# A minibinder against a bacterial ABM domain-containing protein

The binder covers a mostly helical surface of a bacterial ABM domain-containing protein, where nonpolar side chains lie among histidines and charged residues.

Target: MREHRDKGDPSYYAVIFTSKRTQGDKGYAAMAQHIEELAREQPGFLGIESTQNQQLGITISYWSSLEAIKAWREHPAHKVAQKRGKNEWYKYYAVRICKVESERFFEAN

Starting binder, 88 residues: SLDLEIVELIARLFGRALRYFDEHGASMRVRRRFNRKKSAQLNPLIEEVLATPGLSDAEKFARINQGAQVIFAEEMRRADARIRAEAQ

This is the structural model for those sequences.
Amino acid sequence: MREHRDKGDPSYYAVIFTSKRTQGDKGYAAMAQHIEELAREQPGFLGIESTQNQQLGITISYWSSLEAIKAWREHPAHKVAQKRGKNEWYKYYAVRICKVESERFFEAN
Amino acid sequence: SLDLEIVELIARLFGRALRYFDEHGASMRVRRRFNRKKSAQLNPLIEEVLATPGLSDAEKFARINQGAQVIFAEEMRRADARIRAEAQ
Repeated sequence: MREHRDKGDPSYYAVIFTSKRTQGDKGYAAMAQHIEELAREQPGFLGIESTQNQQLGITISYWSSLEAIKAWREHPAHKVAQKRGKNEWYKYYAVRICKVESERFFEAN
Repeated sequence: SLDLEIVELIARLFGRALRYFDEHGASMRVRRRFNRKKSAQLNPLIEEVLATPGLSDAEKFARINQGAQVIFAEEMRRADARIRAEAQ
């Protein structure tokens, strides 16, 4: 869930993680829960959104700075989870770091 | 599993640090430095222990736990000193 930003906020970044899973859970759900909880507590974290089905997983996390993204990438818990993911959970994945230049928000009544 | 136990340990220790920082008004600068310093020390510790032959998972976790407790305690002491210095 991504928080709203006030008008005039500085630019921020999106980290787009797309993946295709191997068969079975293999401890993924439990680890993913811990990692998301940790991410929410990181300096510079602004929000996270995710969805997945049998063919594709997409997680987008939002950060105030490139330094925050780097610190999260180097976080010990995250590195443990990343290594396990490469070994067991993902057939492939991609990570893209994007600067968000503008945004609009809509909410239905 | 060993990987999950390591993550749970780190989450508990970081959670304690975060609560302390919230209670004492730690600046974002203090929090970022704490995060960077702990990662720089924890990553080599975890990598070295996991690569050590002849250790059971329980022995690996015990070593990681012991080292992590020391690292967090020292970095919390340093962070606390910075909080007090910035309050002046």

All structures and outcomes here come from computation rather than measurement. Each mutant carries substitutions in the binder and is compared with the parent sequence, the best design up to that point.

## The two contact helices

Is predicted binding preserved, improved, or reduced with histidine in place of Glu8 and leucine in place of Asn35?

Result: Reduced. In helix 1, His8 keeps the hydrogen bond to target His34. In helix 2, Leu35 trades a hydrogen bond to target Gln42 for packing against target Pro43, Ala71 and His75. Neither substitution can be blamed alone, and both are dropped.

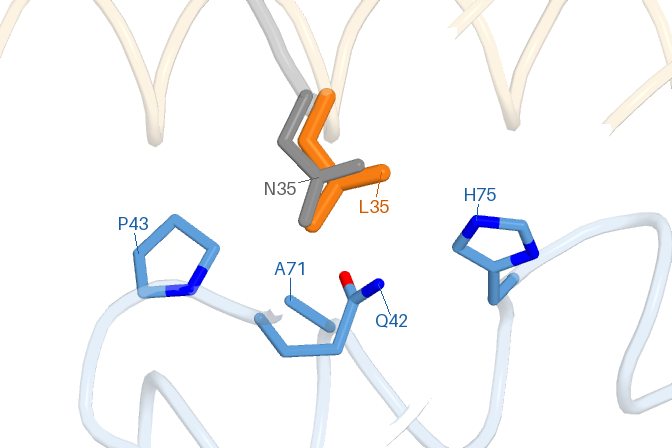
Leucine (new, orange) in place of Asn35 (old, gray), with target Gln42, Pro43 and His75 in blue. Dashes in these pictures mark polar contacts in a single prediction; some don't hold up in repeat predictions, and the text doesn't count them.

What does methionine in place of Asn43 do to predicted affinity?

Result: Lowers it sharply. Asn43, in helix 2, hydrogen-bonds to the backbone of target Glu74 and rests against target Pro76. Methionine touches target Val80 instead. Losing the backbone bond probably matters, and the asparagine stays.

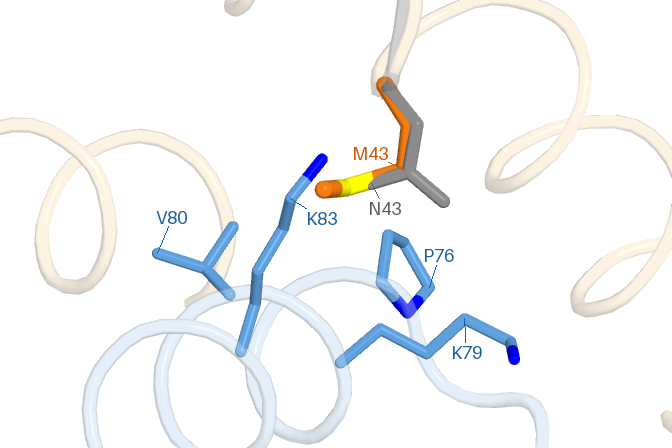
Methionine in place of Asn43 near target Pro76 and Val80, with the old binder overlaid on the new pose.

Do isoleucine in place of Asp3 and phenylalanine in place of Val7 reduce predicted affinity?

Result: Yes, greatly. In the parent's helix 1, Asp3 meets target Val80 and Arg84, while Val7 nestles among target Met31, His34, Ala77 and Val80. Phenylalanine may be too bulky there, but the mutant cannot be placed reliably, so the cause is uncertain. It is dropped.

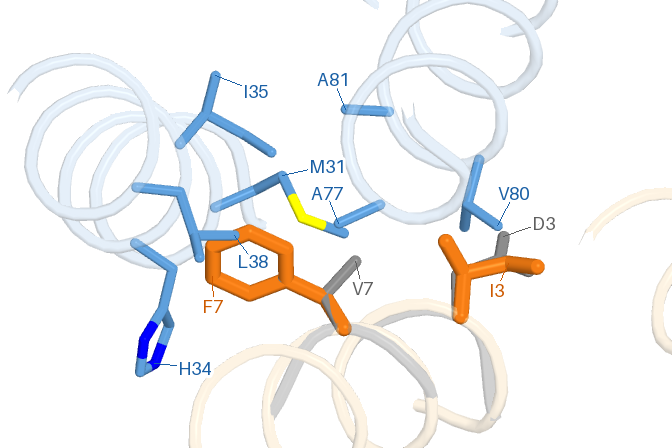
Isoleucine in place of Asp3 and phenylalanine in place of Val7, overlaid on the parent's pose near target Met31, Ala77 and Val80.

With alanine in place of Ser39 and lysine in place of Leu42, is the mutant expected to bind more tightly or more loosely?

Result: Far more loosely. Both original helix 2 residues lie against target Pro76, and the mutant has no dependable modelled position. A charged lysine plausibly suits the nonpolar proline ring poorly, though its effect is not isolated. The parent sequence stands.

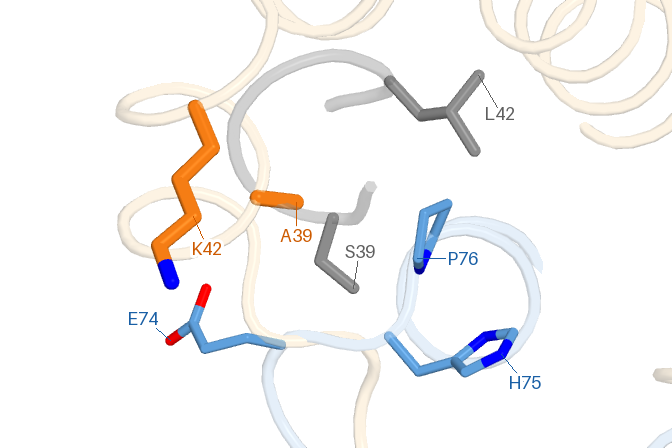
Alanine in place of Ser39 and lysine in place of Leu42, overlaid on the parent's pose near target Pro76.

## The amino terminus and helix 1

Is predicted binding preserved, improved, or reduced with aspartate in place of Ser1?

Result: Improved. At the binder's tip, serine's hydrogen bond to target Arg84 becomes a salt bridge. Attraction between opposite charges likely explains the gain, and Asp1 joins the parent sequence.

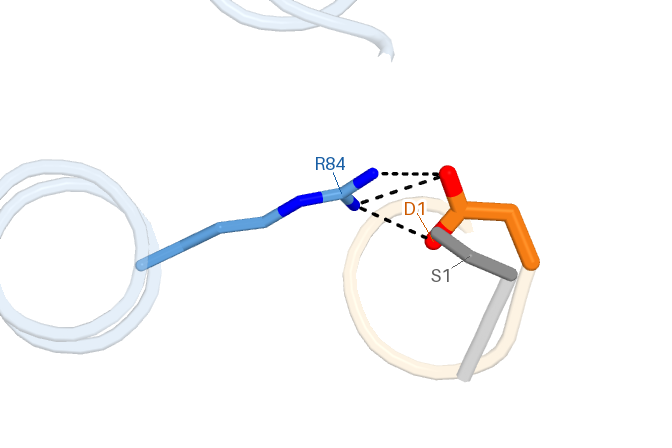
Aspartate in place of Ser1, beside target Arg84.

What does lysine in place of Ala11 do to computed affinity?

Result: Raises it. Alanine touches only target Leu38. Lysine keeps that contact, lies along target His34 and Glu37, and forms a hydrogen bond with the first and a salt bridge with the second. Its length and positive tip appear to suit this spot, and Lys11 is carried forward.

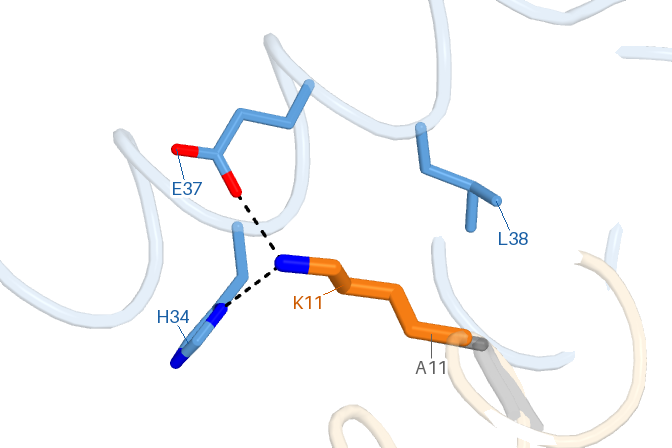
Lysine in place of Ala11, with target His34, Glu37 and Leu38.

## Helix 2 and the start of helix 1

Do methionine in place of Asn35 and leucine in place of Lys38 reduce predicted affinity?

Result: No, they leave it about as is. The hydrogen bonds from Asn35 to target Gln42 and from Lys38 to target His75 disappear. Met35 only grazes the target and Leu38 makes no lasting contact, so those bonds seem dispensable. The parent sequence is kept.

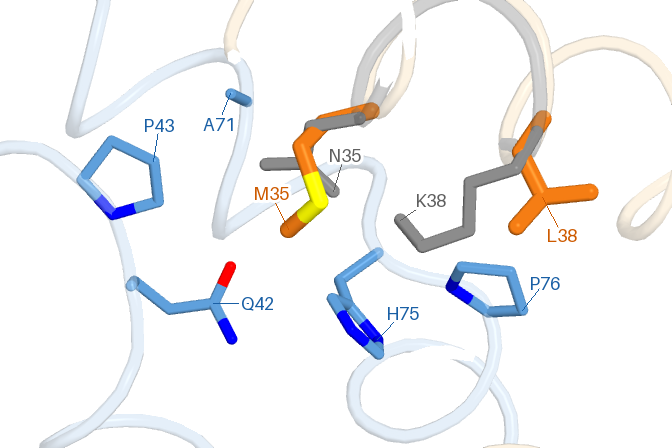
Methionine in place of Asn35 and leucine in place of Lys38, with target Gln42, Pro43 and His75.

With proline in place of Leu4 and leucine in place of Arg32, is modelled binding tighter or looser?

Result: Much looser. Leu4 sits against target Ala30, Met31 and His34, contacts that proline gives up. The binder adopts a different pose, with Leu32 on target Tyr12, Leu46 and Ser64, whereas Arg32 only brushes target Pro43. Proline may disturb helix 1, or the new leucine may favor another patch. Neither is kept.

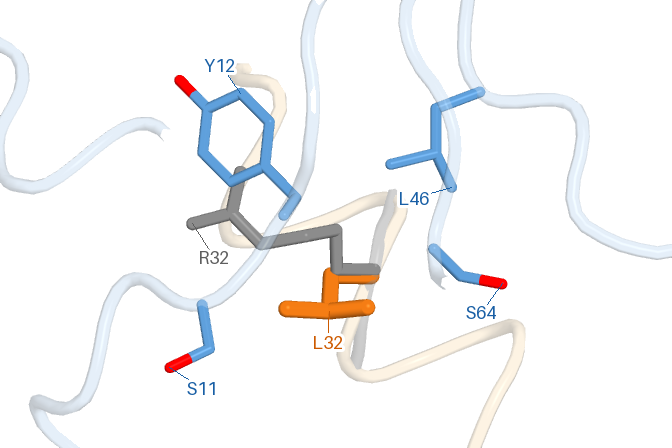
Leucine in place of Arg32 near target Tyr12, Leu46 and Ser64, with the old binder overlaid on the new pose.

Is predicted binding preserved, improved, or reduced with aspartate in place of Asn43?

Result: Greatly reduced. Aspartate gains a salt bridge to target Lys79 but loses the target's Glu74 backbone and Pro76. Like methionine, it lacks asparagine's hydrogen-bond donor, which could explain both outcomes. Asn43 stays.

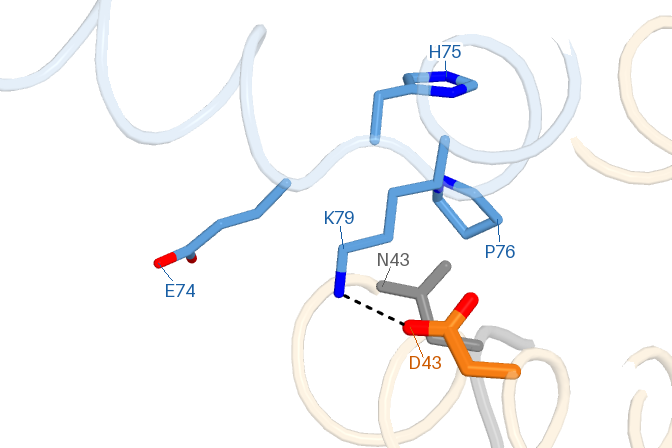
Aspartate in place of Asn43, with target Glu74, Pro76 and Lys79.

## The middle of helix 1

What do leucine in place of Glu8 and aspartate in place of Phe14 do to predicted affinity?

Result: They raise it. Leu8 still leans on target His34, without glutamate's hydrogen bond. Asp14 exchanges phenylalanine's packing against target Leu38, Glu41 and Gln42 for a hydrogen bond to target His75. Elsewhere, binder Arg32 gains a salt bridge to target Glu67. The credit cannot be divided, and both substitutions enter the parent sequence.

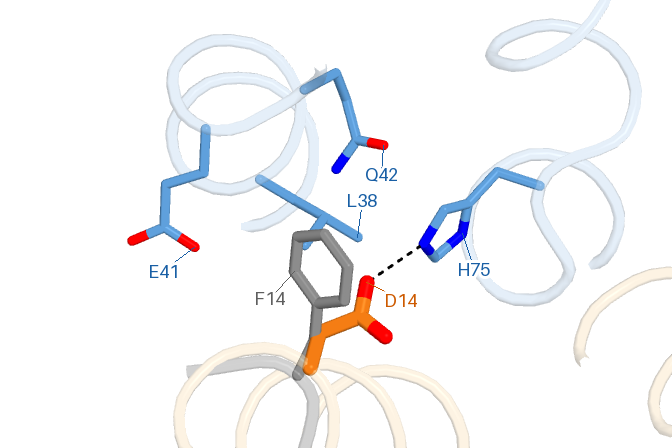
Aspartate in place of Phe14, with target Leu38, Glu41, Gln42 and His75.

Does isoleucine in place of Asp14 reduce computed affinity?

Result: No, it stays about level. Isoleucine loses the hydrogen bond to target His75 and only skims the surface. That bond therefore seems unnecessary for the preceding gain. Asp14 remains.

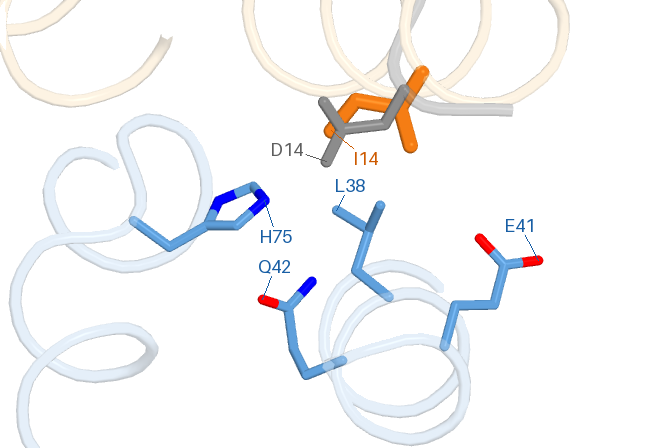
Isoleucine in place of Asp14, with target Leu38, Glu41 and His75.

With arginine in place of Lys11, is the mutant expected to bind more tightly or more loosely?

Result: Neither; it is predicted to bind about as well. Arginine repeats the hydrogen bond to target His34 and the salt bridge to target Glu37, suggesting that either long, positive side chain serves. Lys11 is retained.

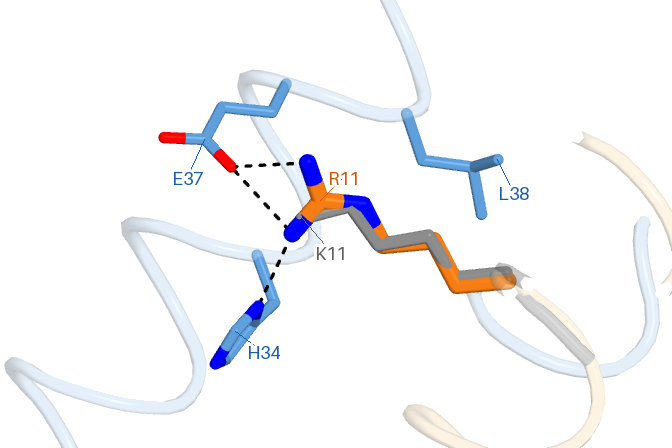
Arginine in place of Lys11, with target His34 and Glu37.

## Contacts along both helices

Is predicted binding preserved, improved, or reduced with asparagine in place of Arg32?

Result: Preserved. The salt bridge from helix 2 to target Glu67 gives way to a glancing contact with target Pro43, so that bridge probably contributes little. The parent sequence is unchanged.

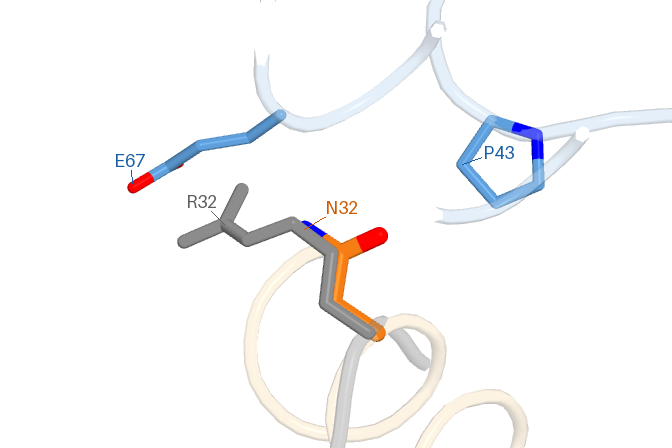
Asparagine in place of Arg32, with target Pro43 and Glu67.

What do serine in place of Asp3 and glutamate in place of Ser39 do to modelled affinity?

Result: They lower it. Ser3 still touches target Arg84 but loses aspartate's salt bridge to it, along with the contact with target Val80. Glu39, like serine, rests on target Pro76. Either the lost contacts or the new charge beside proline could be responsible, and the pair is dropped.

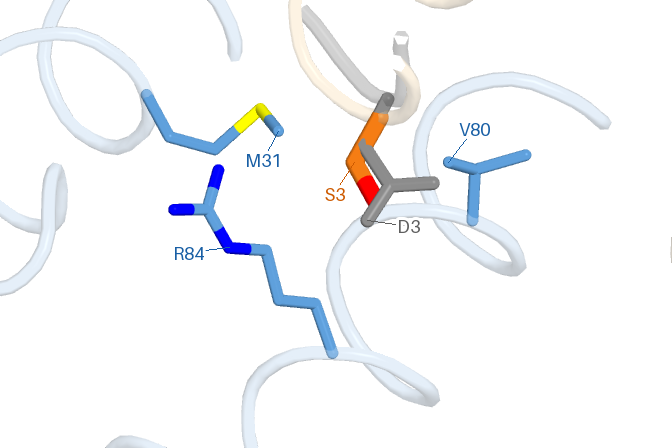
Serine in place of Asp3, with target Val80 and Arg84.

Do alanine in place of Ile10 and phenylalanine in place of Leu18 reduce predicted affinity?

Result: No, it is much the same. Ile10 packs against target Pro76 and Ala77, whereas alanine scarcely reaches the target. Phe18 keeps leucine's contact with target Glu41. The contacts do not explain why the lost packing is tolerated. The parent sequence stands.

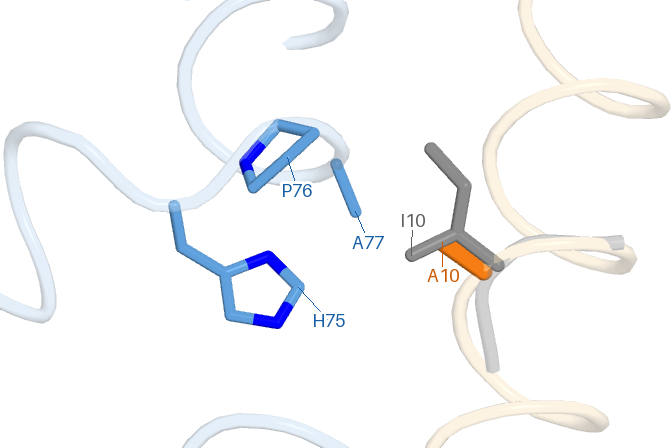
Alanine in place of Ile10, with target His75, Pro76 and Ala77.

With arginine in place of Leu8 and serine in place of Ile46, is predicted binding tighter or looser?

Result: Neither; it is about equal. Arginine lies against target His34 as leucine does, perhaps through its nonpolar stem. Binder position 46 is only lightly engaged near target Val80 with either side chain. Neither substitution is adopted.

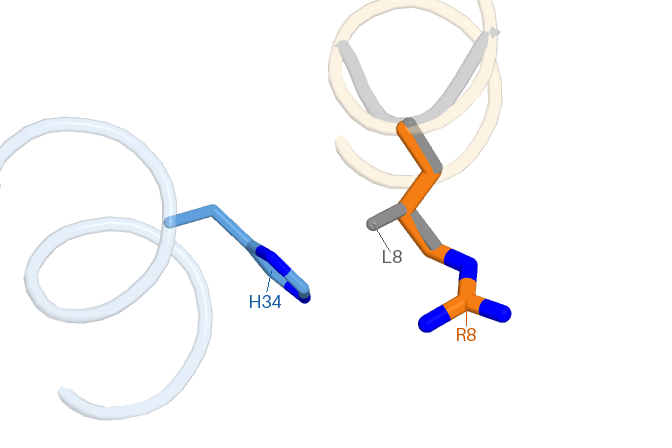
Arginine in place of Leu8, beside target His34.

## The whole interface

The best design carries Asp1, Leu8, Lys11 and Asp14. It is predicted to bind far better than the starting binder, with a confidently modelled interface.

Final binder: DLDLEIVLLIKRLDGRALRYFDEHGASMRVRRRFNRKKSAQLNPLIEEVLATPGLSDAEKFARINQGAQVIFAEEMRRADARIRAEAQ

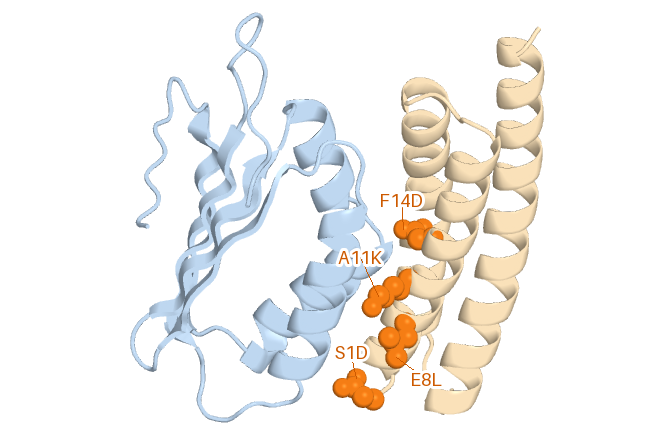
The final complex, with the target pale blue, the binder pale orange and side chains that differ from the start as orange spheres.

The predictions favor a binder that matches the target's charges at two points: aspartate at position 1 for target Arg84, and lysine or arginine at position 11 for target Glu37 and His34. They strongly favor asparagine at binder position 43, against the target's Glu74 backbone and Pro76.

Paired substitutions suggest, less firmly, keeping binder Asp3 near target Arg84, aliphatic Leu4 and Val7 against target Met31, and small Ser39 and nonpolar Leu42 around target Pro76. Binder Leu8 and Asp14 are favored as a pair, though each position tolerates an alternative, as do positions 10, 18, 32, 35, 38 and 46 in at least one mutant.

The predictions argue against methionine or aspartate at binder position 43. They also disfavor the combinations that put histidine at 8 with leucine at 35, proline at 4, a bulky ring at 7, or a charge at 39 or 42 beside target Pro76.